Mutations in a minibinder against a filarial Maf protein

The target is a Maf protein from Onchocercidae, a family of filarial nematodes; the sequence used may be one domain of it. Maf proteins are known as nucleotide pyrophosphatases. No mutation described here has been tried at the bench: the structures, contacts and rankings are all model predictions.

Target sequence: MGIEPTVRVSNYDENLSKDLAVDEFVRETARMKAVTIAKLMVALFDIKDYDVIIGCDTVILFNNNIIGKPVNVEDARATLHRLSGNVHEVYTGVTIIDSNQQCEQFVERTTVKFCQIPAKVIEEYVASGEPFDRAGSYSIQGCGGMFVEKIDGCYYNVAGLPINRLMKALWKRIGLK

Starting design, a 74-residue minibinder: MKSIKEQGKEILKAYKSGDRVKTLFNAILLMMDNPDIAFVSVDEDGTVKAAPPDSGGPSLKDEKVFIIKIKFLR

Here is the predicted structure of the unmutated complex.
């Protein structure tokens, strides 16, 4: 588990300190999920049969709440209405375990701004079925990309796997050209 | 957008040529392009397998899981 920060600042910064603590909690959550997934894969498969096993998991933070996959149509609709016109954050934890059982892990954060989404567009998007296997009820690689006004960070992180940072970690490990 | 079959052929082509970077990158792209695929594996004979979470890999209650298992030829 992480260590809580002990640094105190001004009254206004106390609210920023709470936001920082939430950020650290969400990062640790993503990290632990990715570690758990990778360890499960090692337990289910003989790691010596593979040069690398990669586990990852993505969470979304909005208004200090972690947002997962929608449980039904109403949840997907409500989630998209909440994110509409607002900023949310995408955290992906990644764990790499090699054949020597060495473990490398990182957490990638990306900020996403949604435009204001007309209610009819939300209804049609939910009816398409696209939201139901994605945290936050949207896929940036699908039609849900039309909601994204801008991002600060890695596009592929929003899509569910931070390819650049992952490949940088892998370049050294697999003896690449 | 390429089909899963076409992406699998690209993985296999890179694998047989010994291009480990491209093999991994193409496996990652297959998973990113296909949200129903939870893992990709390449067997020692070069057979490429891509599977959803409940048909050939671990079934987890939690969020999205990406798993890549590759054994490179030497």
């Amino acid at each position: 588990m992480g260590i809580e920060p002990t640094v105190r600042v001004s009254n206004y910064d106390e609210n920023l300190s709470k936001d920082l603590a939430v950020d650290e909690f969400v990062r640790e959550t993503a990290r632990m999920k990715a570690v758990t997934i990778a360890k499960l894969m090692v337990a289910l498969f003989d790691i010596k049969d593979y040069d690398v096993i990669i586990g990852c998991d993505t969470v979304i933070l909005f208004n200090n709440n972690i947002i997962g996959k929608p449980v039904n149509v109403e949840d997907a609709r409500a989630t998209l209405h909440r994110l509409s016109g607002n900023v949310h954050e995408v955290y992906t934890g990644v764990t790499i375990i090699d054949s020597n059982q060495q473990c490398e892990q990182f957490v990638e954060r990306t900020t996403v701004k949604f435009c204001q989404i007309p209610a009819k567009v939300i209804e049609e998007y939910v009816a398409s079925g696209e939201p139901f296997d994605r945290a936050g009820s949207y896929s940036i690689q699908g039609c849900g990309g039309m909601f994204v006004e801008k991002i600060d960070g890695c596009y592929y992180n929003v899509a569910g796997l931070p390819i650049n940072r992952l490949m940088k970690a892998l370049w050294k490990r697999i003896g690449l050209k | 957008m390429k089909s899963i079959k076409e992406q699998g052929k690209e993985i296999l082509k890179a694998y047989k040529s010994g291009d480990r970077v491209k093999t991994l990158f193409n496996a990652i792209l297959l998973m990113m392009d296909n949200p129903d695929i939870a893992f990709v594996s390449v067997d020692e004979d070069g057979t490429v397998k891509a599977a959803p979470p409940d048909s050939g890999g671990p079934s987890l209650k939690d969020e999205k899981v990406f798993i890549i298992k590759i054994k490179f030829l030497r």

The starting design sits on the target with two main elements. One face of its second helix, with Val21, Leu24, Phe25, Ile28 and Met32, lies against a greasy target surface that includes Ile163, Leu166, Trp171 and Ile174. Its third strand, roughly residues 63 to 69, runs along the target segment from Asp51 to Asp57, and the tail that follows continues past Asp49 and Asp51. Binder Ile70 pairs backbone to backbone with target Asp51, and Arg74 forms a salt bridge with the same aspartate. At the far end of helix 2, binder Asp36 lies in a loop close to target Asp133.

Step 1. The mutation is Ile68 to Trp, in the middle of binder strand 3. The isoleucine only grazes target Val52, Ile53 and Ile54. The tryptophan variant ranks worse, so the starting design remains the parent sequence. The complex is not modelled with confidence, so there are no new contacts to interpret. A plausible reason is size, since an indole is much bulkier than the side chain it replaces.

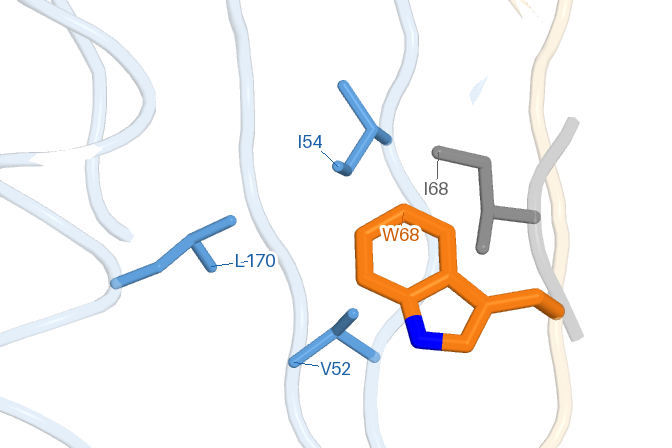
Ile68 to Trp, with the old side chain in gray, the new one in orange and target residues Val52, Ile54 and Leu170 in blue. Throughout, dashed lines are the polar contacts of just the one model drawn; the text goes by what most predictions agree on, which may be fewer bonds.

Step 2. Three mutations come together: Pro35 to Tyr, Ile70 to Glu and Lys71 to Arg. Pro35 sits loosely near target Asp133 and Arg134, Ile70 makes the backbone pairing with Asp51, and Lys71 lies against Asp49. The set is inferior by the score and is dropped. Its pose is too uncertain to read. Glutamate at 70 would bring negative charge towards target Asp51, which may contribute, but the three changes cannot be separated.

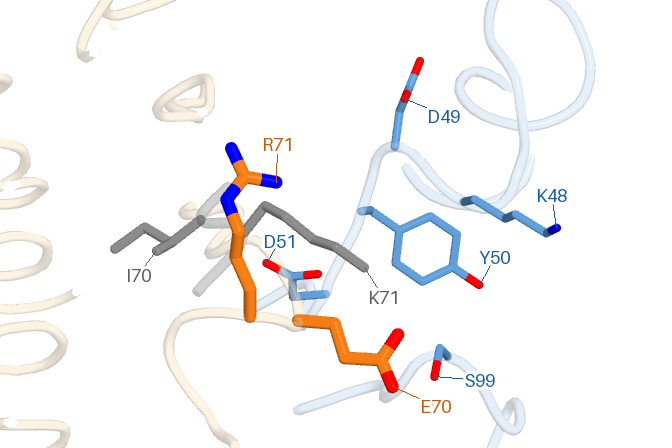
Lys71 to Arg and Ile70 to Glu, with target residues Lys48, Asp49, Tyr50, Asp51 and Ser99.

Step 3. Arg74 to Ile, at the binder's last residue, replaces the partner of target Asp51 in a salt bridge. The mutation is predicted to be tolerated, ranking about level with the parent sequence, which stays unchanged. Ile74 has no lasting contact with the target. Elsewhere, binder Met32 reaches Tyr156, Phe66 moves from Cys56 to Ile54, Ile68 pairs with the Val52 backbone, and Ile28 loses Ile163. The salt bridge seems to add little here, perhaps because these small gains offset it.

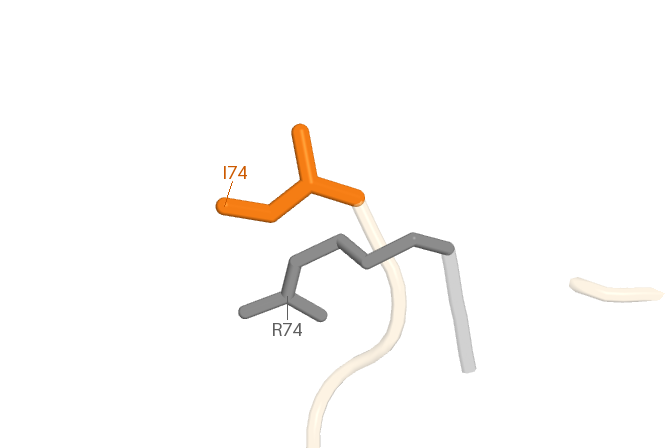
Arg74 to Ile, with the old binder laid onto the new pose and no target residue close enough to be drawn.

Step 4. Leu60 to Asn, Lys69 to Met and Arg74 to Phe are made at once. Leu60 brushes target Ile37, Lys69 lies against Phe45 and Tyr50, and Arg74 holds its salt bridge with Asp51. The combination ranks worse and is not kept. No reliable arrangement emerges from the model. Two positive charges disappear near an acidic stretch of the target, a possible cause, though losing Arg74 to isoleucine was tolerated by itself.

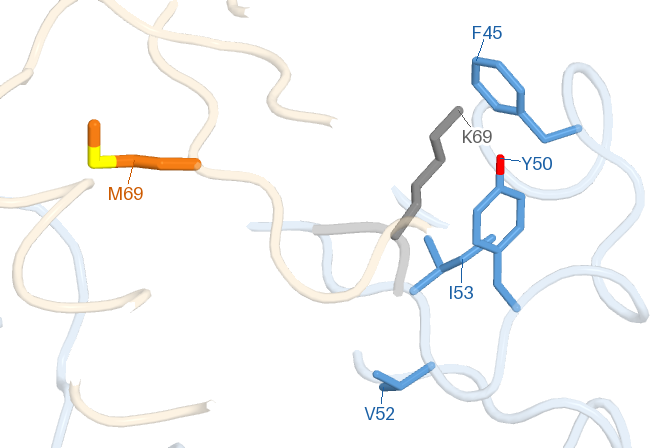
Lys69 to Met, with the variant laid onto the earlier design's pose and target residues Phe45, Tyr50, Val52 and Ile53.

Step 5. The mutations are Lys64 to Phe, Ile70 to Val and Arg74 to Asn. Lys64 bonds through its backbone to target Asp57 while its positive charge lies near that of Arg134; Ile70 and Arg74 both engage Asp51. Together the changes are predicted to be damaging, and the parent sequence stands. The interface is not confidently placed, so the result cannot be assigned to any one of them.

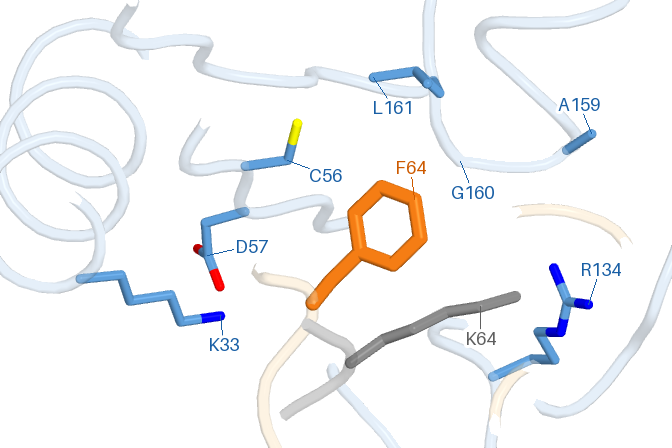
Lys64 to Phe, with target residues Lys33, Cys56, Asp57, Arg134, Ala159, Gly160 and Leu161.

Step 6. Asp36 to Ser changes the loop after helix 2, where the aspartate's negative charge faces that of target Asp133. The mutation ranks better and is carried forward into the parent sequence. Ser36 itself has no steady contact. Elsewhere, binder Phe39 now meets target Met41, Glu63 forms a salt bridge with Lys33, and Phe66 pairs through its backbone with Cys56. The likely reason is relief of repulsion between two like charges.

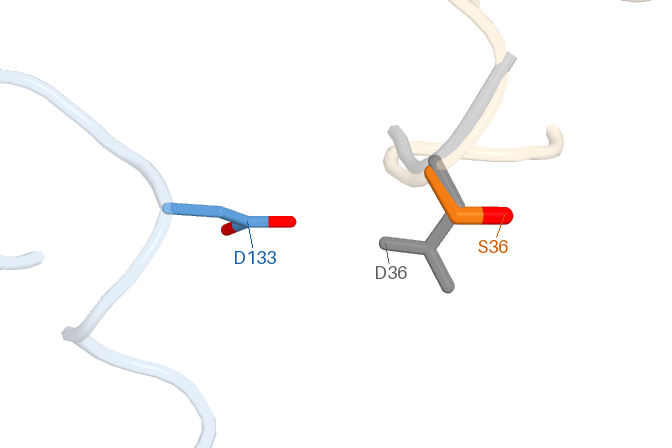
Asp36 to Ser, with target residue Asp133.

Step 7. Ile28 to Leu falls on the target-facing side of helix 2, where the isoleucine fits among target Leu161, Ile163 and Leu166. It is inferior by the score, and isoleucine is retained. Leu28 keeps all three neighbours and adds Met167, so its own contacts do not explain the result. The whole pose shifts, however: binder Asp33 gains a hydrogen bond to Gln141, while Val21 loses Ile174, Met32 loses its backbone bond to Gln141 and Phe39 loses Met41. Those losses may outweigh the gains.

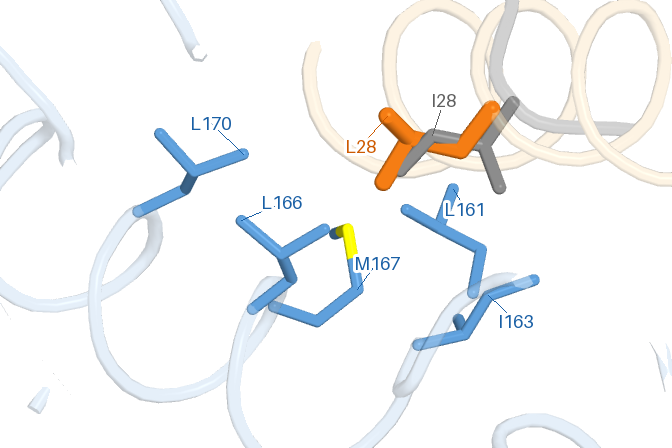
Ile28 to Leu, with target residues Leu161, Ile163, Leu166, Met167 and Leu170.

Step 8. Met32 to Phe is one helical turn further along. The methionine lies on target Ala159 and Leu161, and its backbone bonds to Gln141. This mutation is predicted to be advantageous and joins the parent sequence. Phe32 covers Gln141, Ala159, Gly160 and Leu161, although the backbone bond is gone. The pose shifts, with binder Phe25 reaching Met167, Asp62 forming a salt bridge with target Lys69, and Lys64 pairing with the Cys56 backbone; Ile28 gives up Leu161 and Ile163, and Val21 gives up Ile174. The larger aromatic side chain probably helps by covering more of the target.

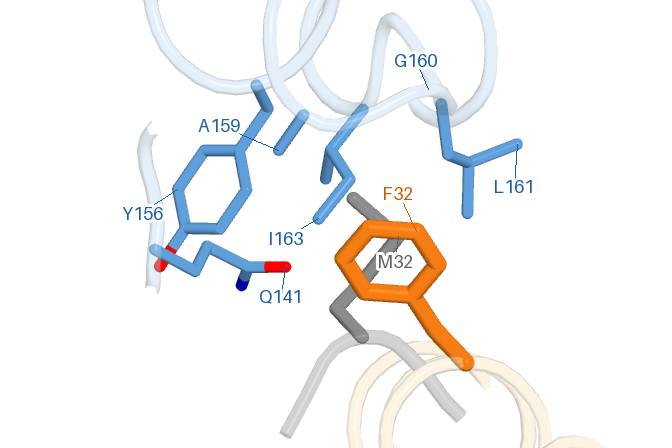
Met32 to Phe, with target residues Gln141, Tyr156, Ala159, Gly160, Leu161 and Ile163.

Step 9. Ile67 to Phe, Ile68 to Val and Leu73 to Phe are combined. Ile67 packs against target Ile37 and Ile53, Ile68 pairs through its backbone with Asp51 and Val52, and Leu73 rests on those same two residues. The triple mutant ranks far worse and is discarded. The model no longer places the binder confidently. Two added aromatic rings may be too large for the space available, but no single change can be blamed.

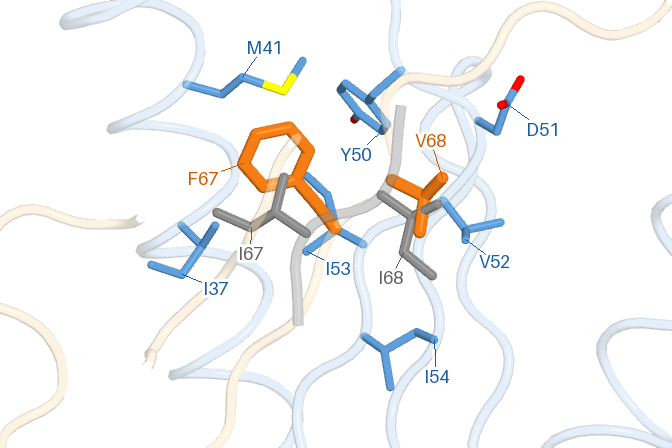
Ile67 to Phe and Ile68 to Val, with target residues Ile37, Met41, Tyr50, Asp51, Val52, Ile53 and Ile54.

Step 10. Lys64 to Asn is a single mutation on strand 3, where the lysine packs against target Cys56 and pairs with its backbone. It is predicted to be strongly damaging, and lysine stays. Asn64 nevertheless keeps both contacts. Elsewhere, Val21 regains Ile174, while the salt bridge between binder Asp62 and target Lys69 disappears, as do the contacts of Phe72 with Ile174 and Leu73 with Asp51. These changes hardly account for so large a drop, whose cause remains unclear.

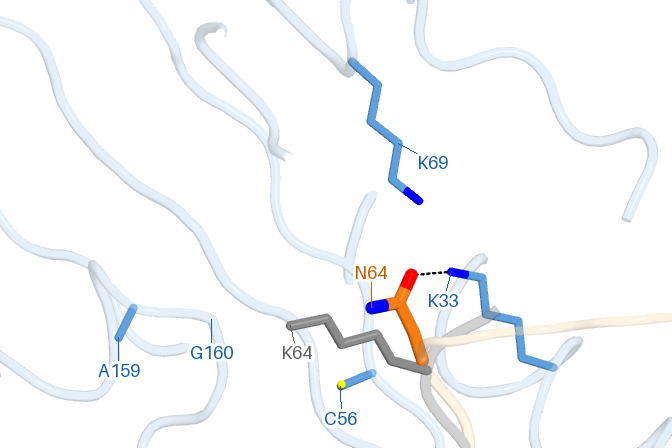
Lys64 to Asn, with target residues Lys33, Cys56, Lys69, Ala159 and Gly160.

Step 11. Ile28 to Gln returns to helix 2, where in the current pose the isoleucine packs against target Leu166. The variant is far inferior by the score, and the parent sequence is unchanged. The modelled complex is too uncertain to show what Gln28 touches. The probable reason is polarity: an amide side chain suits a greasy patch poorly.

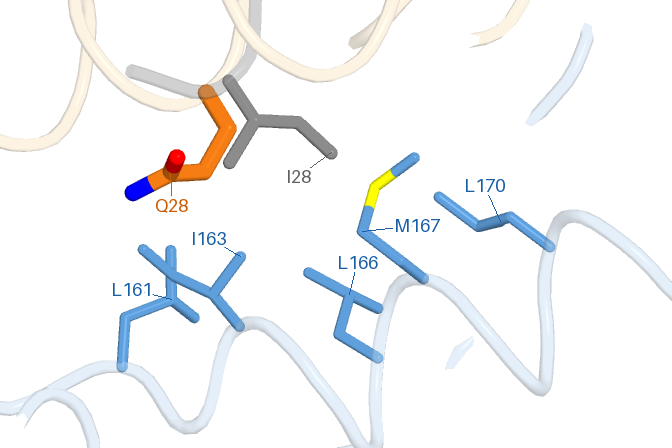
Ile28 to Gln, with target residues Leu161, Ile163, Leu166, Met167 and Leu170.

Step 12. Asp54 to Ser, Leu60 to Ser and Phe66 to Tyr are introduced together. Asp54 rests against target Phe45 and Leu60 against Ile37, while Phe66 pairs with the Ile54 backbone and packs on Ile54, Cys56 and Leu161. The set ranks better, and all three mutations enter the parent sequence. Ser54 only skims Phe45, Ser60 hydrogen-bonds to target Lys69, and Tyr66 preserves every contact of the phenylalanine. Nearby, binder Lys61 bonds to Gln141 and Asp62 pairs with Thr58, though Asp62 loses its salt bridge with Lys69. The new polar contacts may help, but the credit cannot be divided among the three.

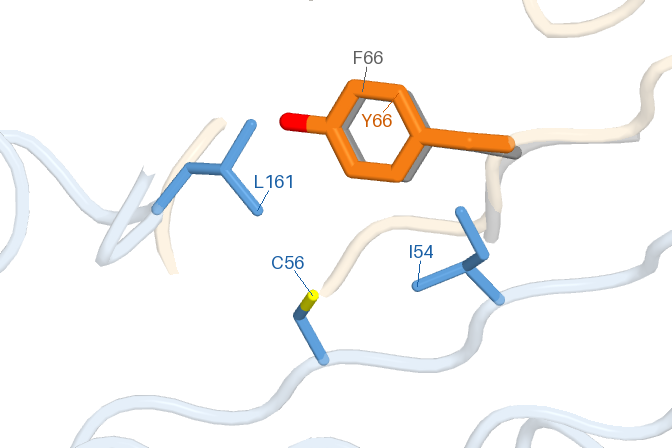
Phe66 to Tyr, with target residues Ile54, Cys56 and Leu161.

Step 13. Asp62 to Trp replaces a well-connected loop residue. The aspartate pairs with the Thr58 backbone, forms a salt bridge with target Arg134, and uses its side chain to bond to the backbone of Ala135. The mutation is inferior by the score, so aspartate remains. Trp62 turns to target Ile37 and Leu40 instead. Binder Glu63 gains a salt bridge with target Lys69 and Lys64 a hydrogen bond to Thr58, but Phe32 loses Tyr156 and Lys61 loses Gln141. The likeliest reason is that an uncharged ring cannot replace the acid's bond to Arg134.

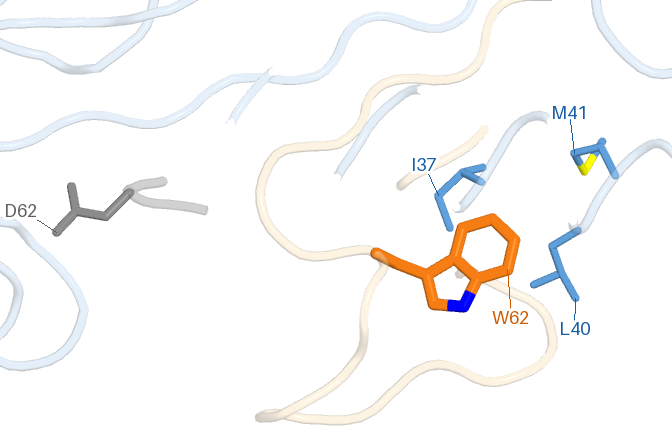
Asp62 to Trp, with the old binder laid onto the new pose and target residues Ile37, Leu40 and Met41.

Step 14. Leu73 to Ile lies in the C-terminal tail, where the leucine packs on target Asp51 and Val52. The variant ranks worse and is set aside. Ile73 holds no steady contact. Val21 gains Leu176 and Ile67 gains Met41, while Tyr66 loses Cys56, Phe72 loses Ile174 and Arg74 no longer packs on Asp51. Since the two side chains are equally greasy, the difference in their branching may matter.

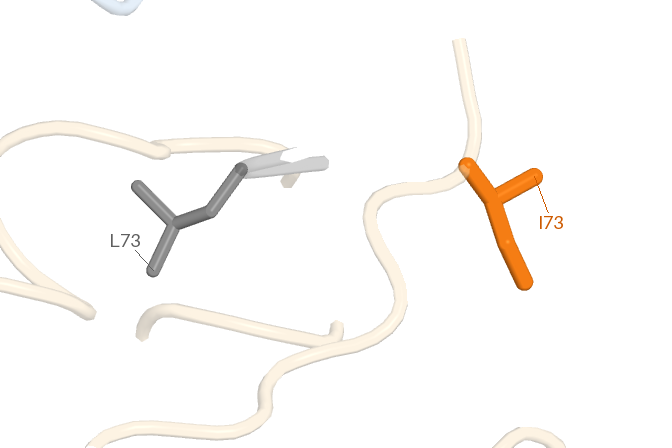
Leu73 to Ile, with the old binder laid onto the new pose and no target residue close enough to be drawn.

Step 15. Lys69 to Arg is made near the end of strand 3. The lysine's side chain bonds to the backbone of target Lys48 and packs on Asp49 and Tyr50. The mutation is predicted to be neutral, and the parent sequence keeps lysine. Arg69 makes the same contacts, as might be expected when one long, positively charged side chain replaces another.

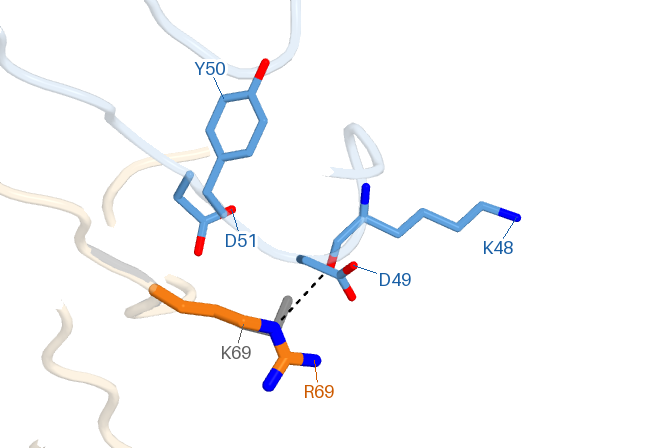
Lys69 to Arg, with target residues Lys48, Asp49, Tyr50 and Asp51.

Step 16. Met31 to Phe, Lys69 to Arg and Ile70 to Val are tested together. Met31 has no steady target contact, Lys69 engages Lys48, Asp49 and Tyr50, and Ile70 bonds through its backbone to Asp51. The trio ranks worse and is rejected. Phe31 barely reaches Leu161, Arg69 loses its bond to the Lys48 backbone, and Val70 keeps its bond to Asp51. Helix 2 gains some packing, through Ile28 and Phe32, but binder Lys61 loses Gln141 and Asp62 loses Thr58. As Lys69 to Arg is neutral alone, the cause more likely involves the other two mutations or the combination.

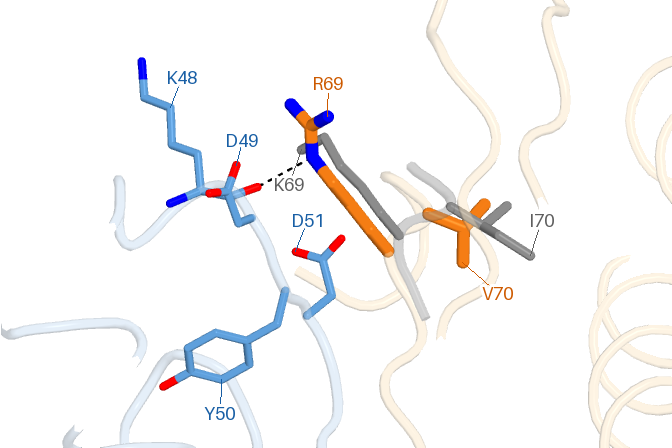
Lys69 to Arg and Ile70 to Val, with target residues Lys48, Asp49, Tyr50 and Asp51.

Step 17. Ser54 to Thr adds a methyl group in a loop where the serine only skims target Phe45. The change is predicted to be tolerated, with no real difference in rank, and serine stays in the parent sequence. Thr54 has no steady contact at all, so this position probably has little influence on the interface.

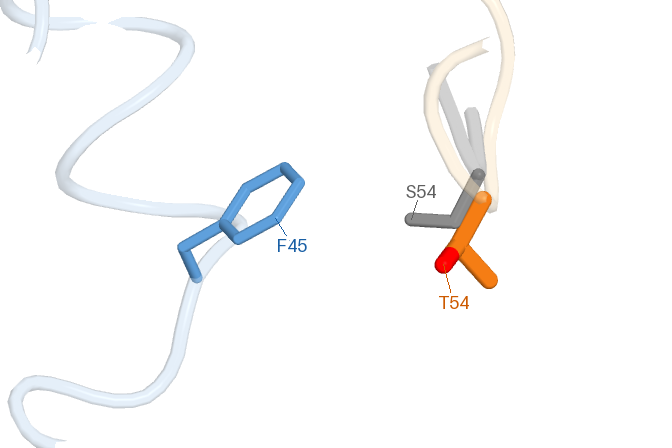
Ser54 to Thr, with target residue Phe45.

Step 18. Ile28 to Leu, Lys64 to Asn and Lys69 to Arg are combined. Ile28 packs on target Leu166, Lys64 pairs with the Cys56 backbone, and Lys69 holds Lys48, Asp49 and Tyr50. The triple mutant is inferior by the score and is not adopted. Leu28 still meets Leu166, Asn64 keeps its pairing, and Arg69 exchanges its bond to Lys48 for a salt bridge with Asp49. Helix 2 loses contacts, however: Val21 with Trp171, Phe25 with Met167 and Phe32 with Tyr156. This looser helix may explain the result, though the mutations' shares cannot be told apart.

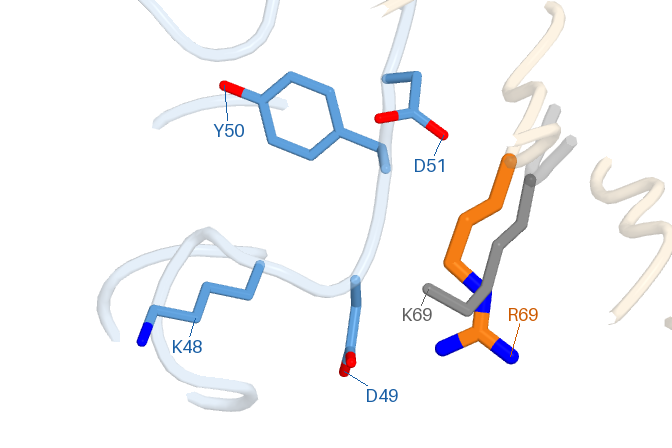
Lys69 to Arg, with target residues Lys48, Asp49, Tyr50 and Asp51.

The best design overall is the parent sequence established at step 12. It carries Asp36 to Ser, Met32 to Phe, Asp54 to Ser, Leu60 to Ser and Phe66 to Tyr, and it ranks far better than the starting design, with a confidently predicted interface.

Final design: MKSIKEQGKEILKAYKSGDRVKTLFNAILLMFDNPSIAFVSVDEDGTVKAAPPSSGGPSSKDEKVYIIKIKFLR

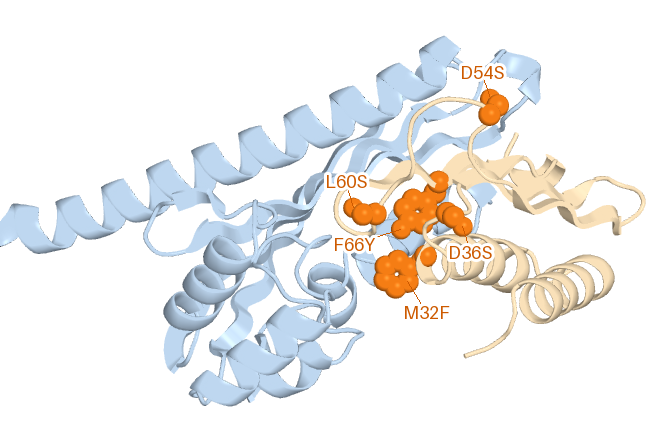
The whole final complex, with the target in pale blue, the binder in pale orange and the side chains that differ from the start as orange spheres.

What the predictions favor on this target is a greasy helix beside a well-paired strand. On helix 2, position 28 calls for isoleucine: leucine ranks worse and glutamine far worse. Position 32 favors phenylalanine, which spreads over Gln141, Ala159 and Leu161. Val21, Leu24 and Phe25 complete this face but were never varied. In the loop after the helix, serine is preferred to aspartate at 36, where a negative charge would face target Asp133.

Along the strand, Asp62 is worth keeping for Arg134 and the neighbouring backbone. Lys64 should also stay, although its contacts do not show why asparagine costs so much. Position 69 accepts lysine or arginine equally when changed alone, consistent with a need for a long, positive side chain near Asp49. Tryptophan at 68 is best avoided. Tyrosine at 66 and serine at 60 belong to a favorable set, but their separate value is unknown. In the tail, leucine is preferred to isoleucine at 73, while Arg74 can become isoleucine at little predicted cost. Changes at 70 appear only in losing combinations, so keeping isoleucine there is cautious rather than proven. Position 54 seems permissive, at least between serine and threonine.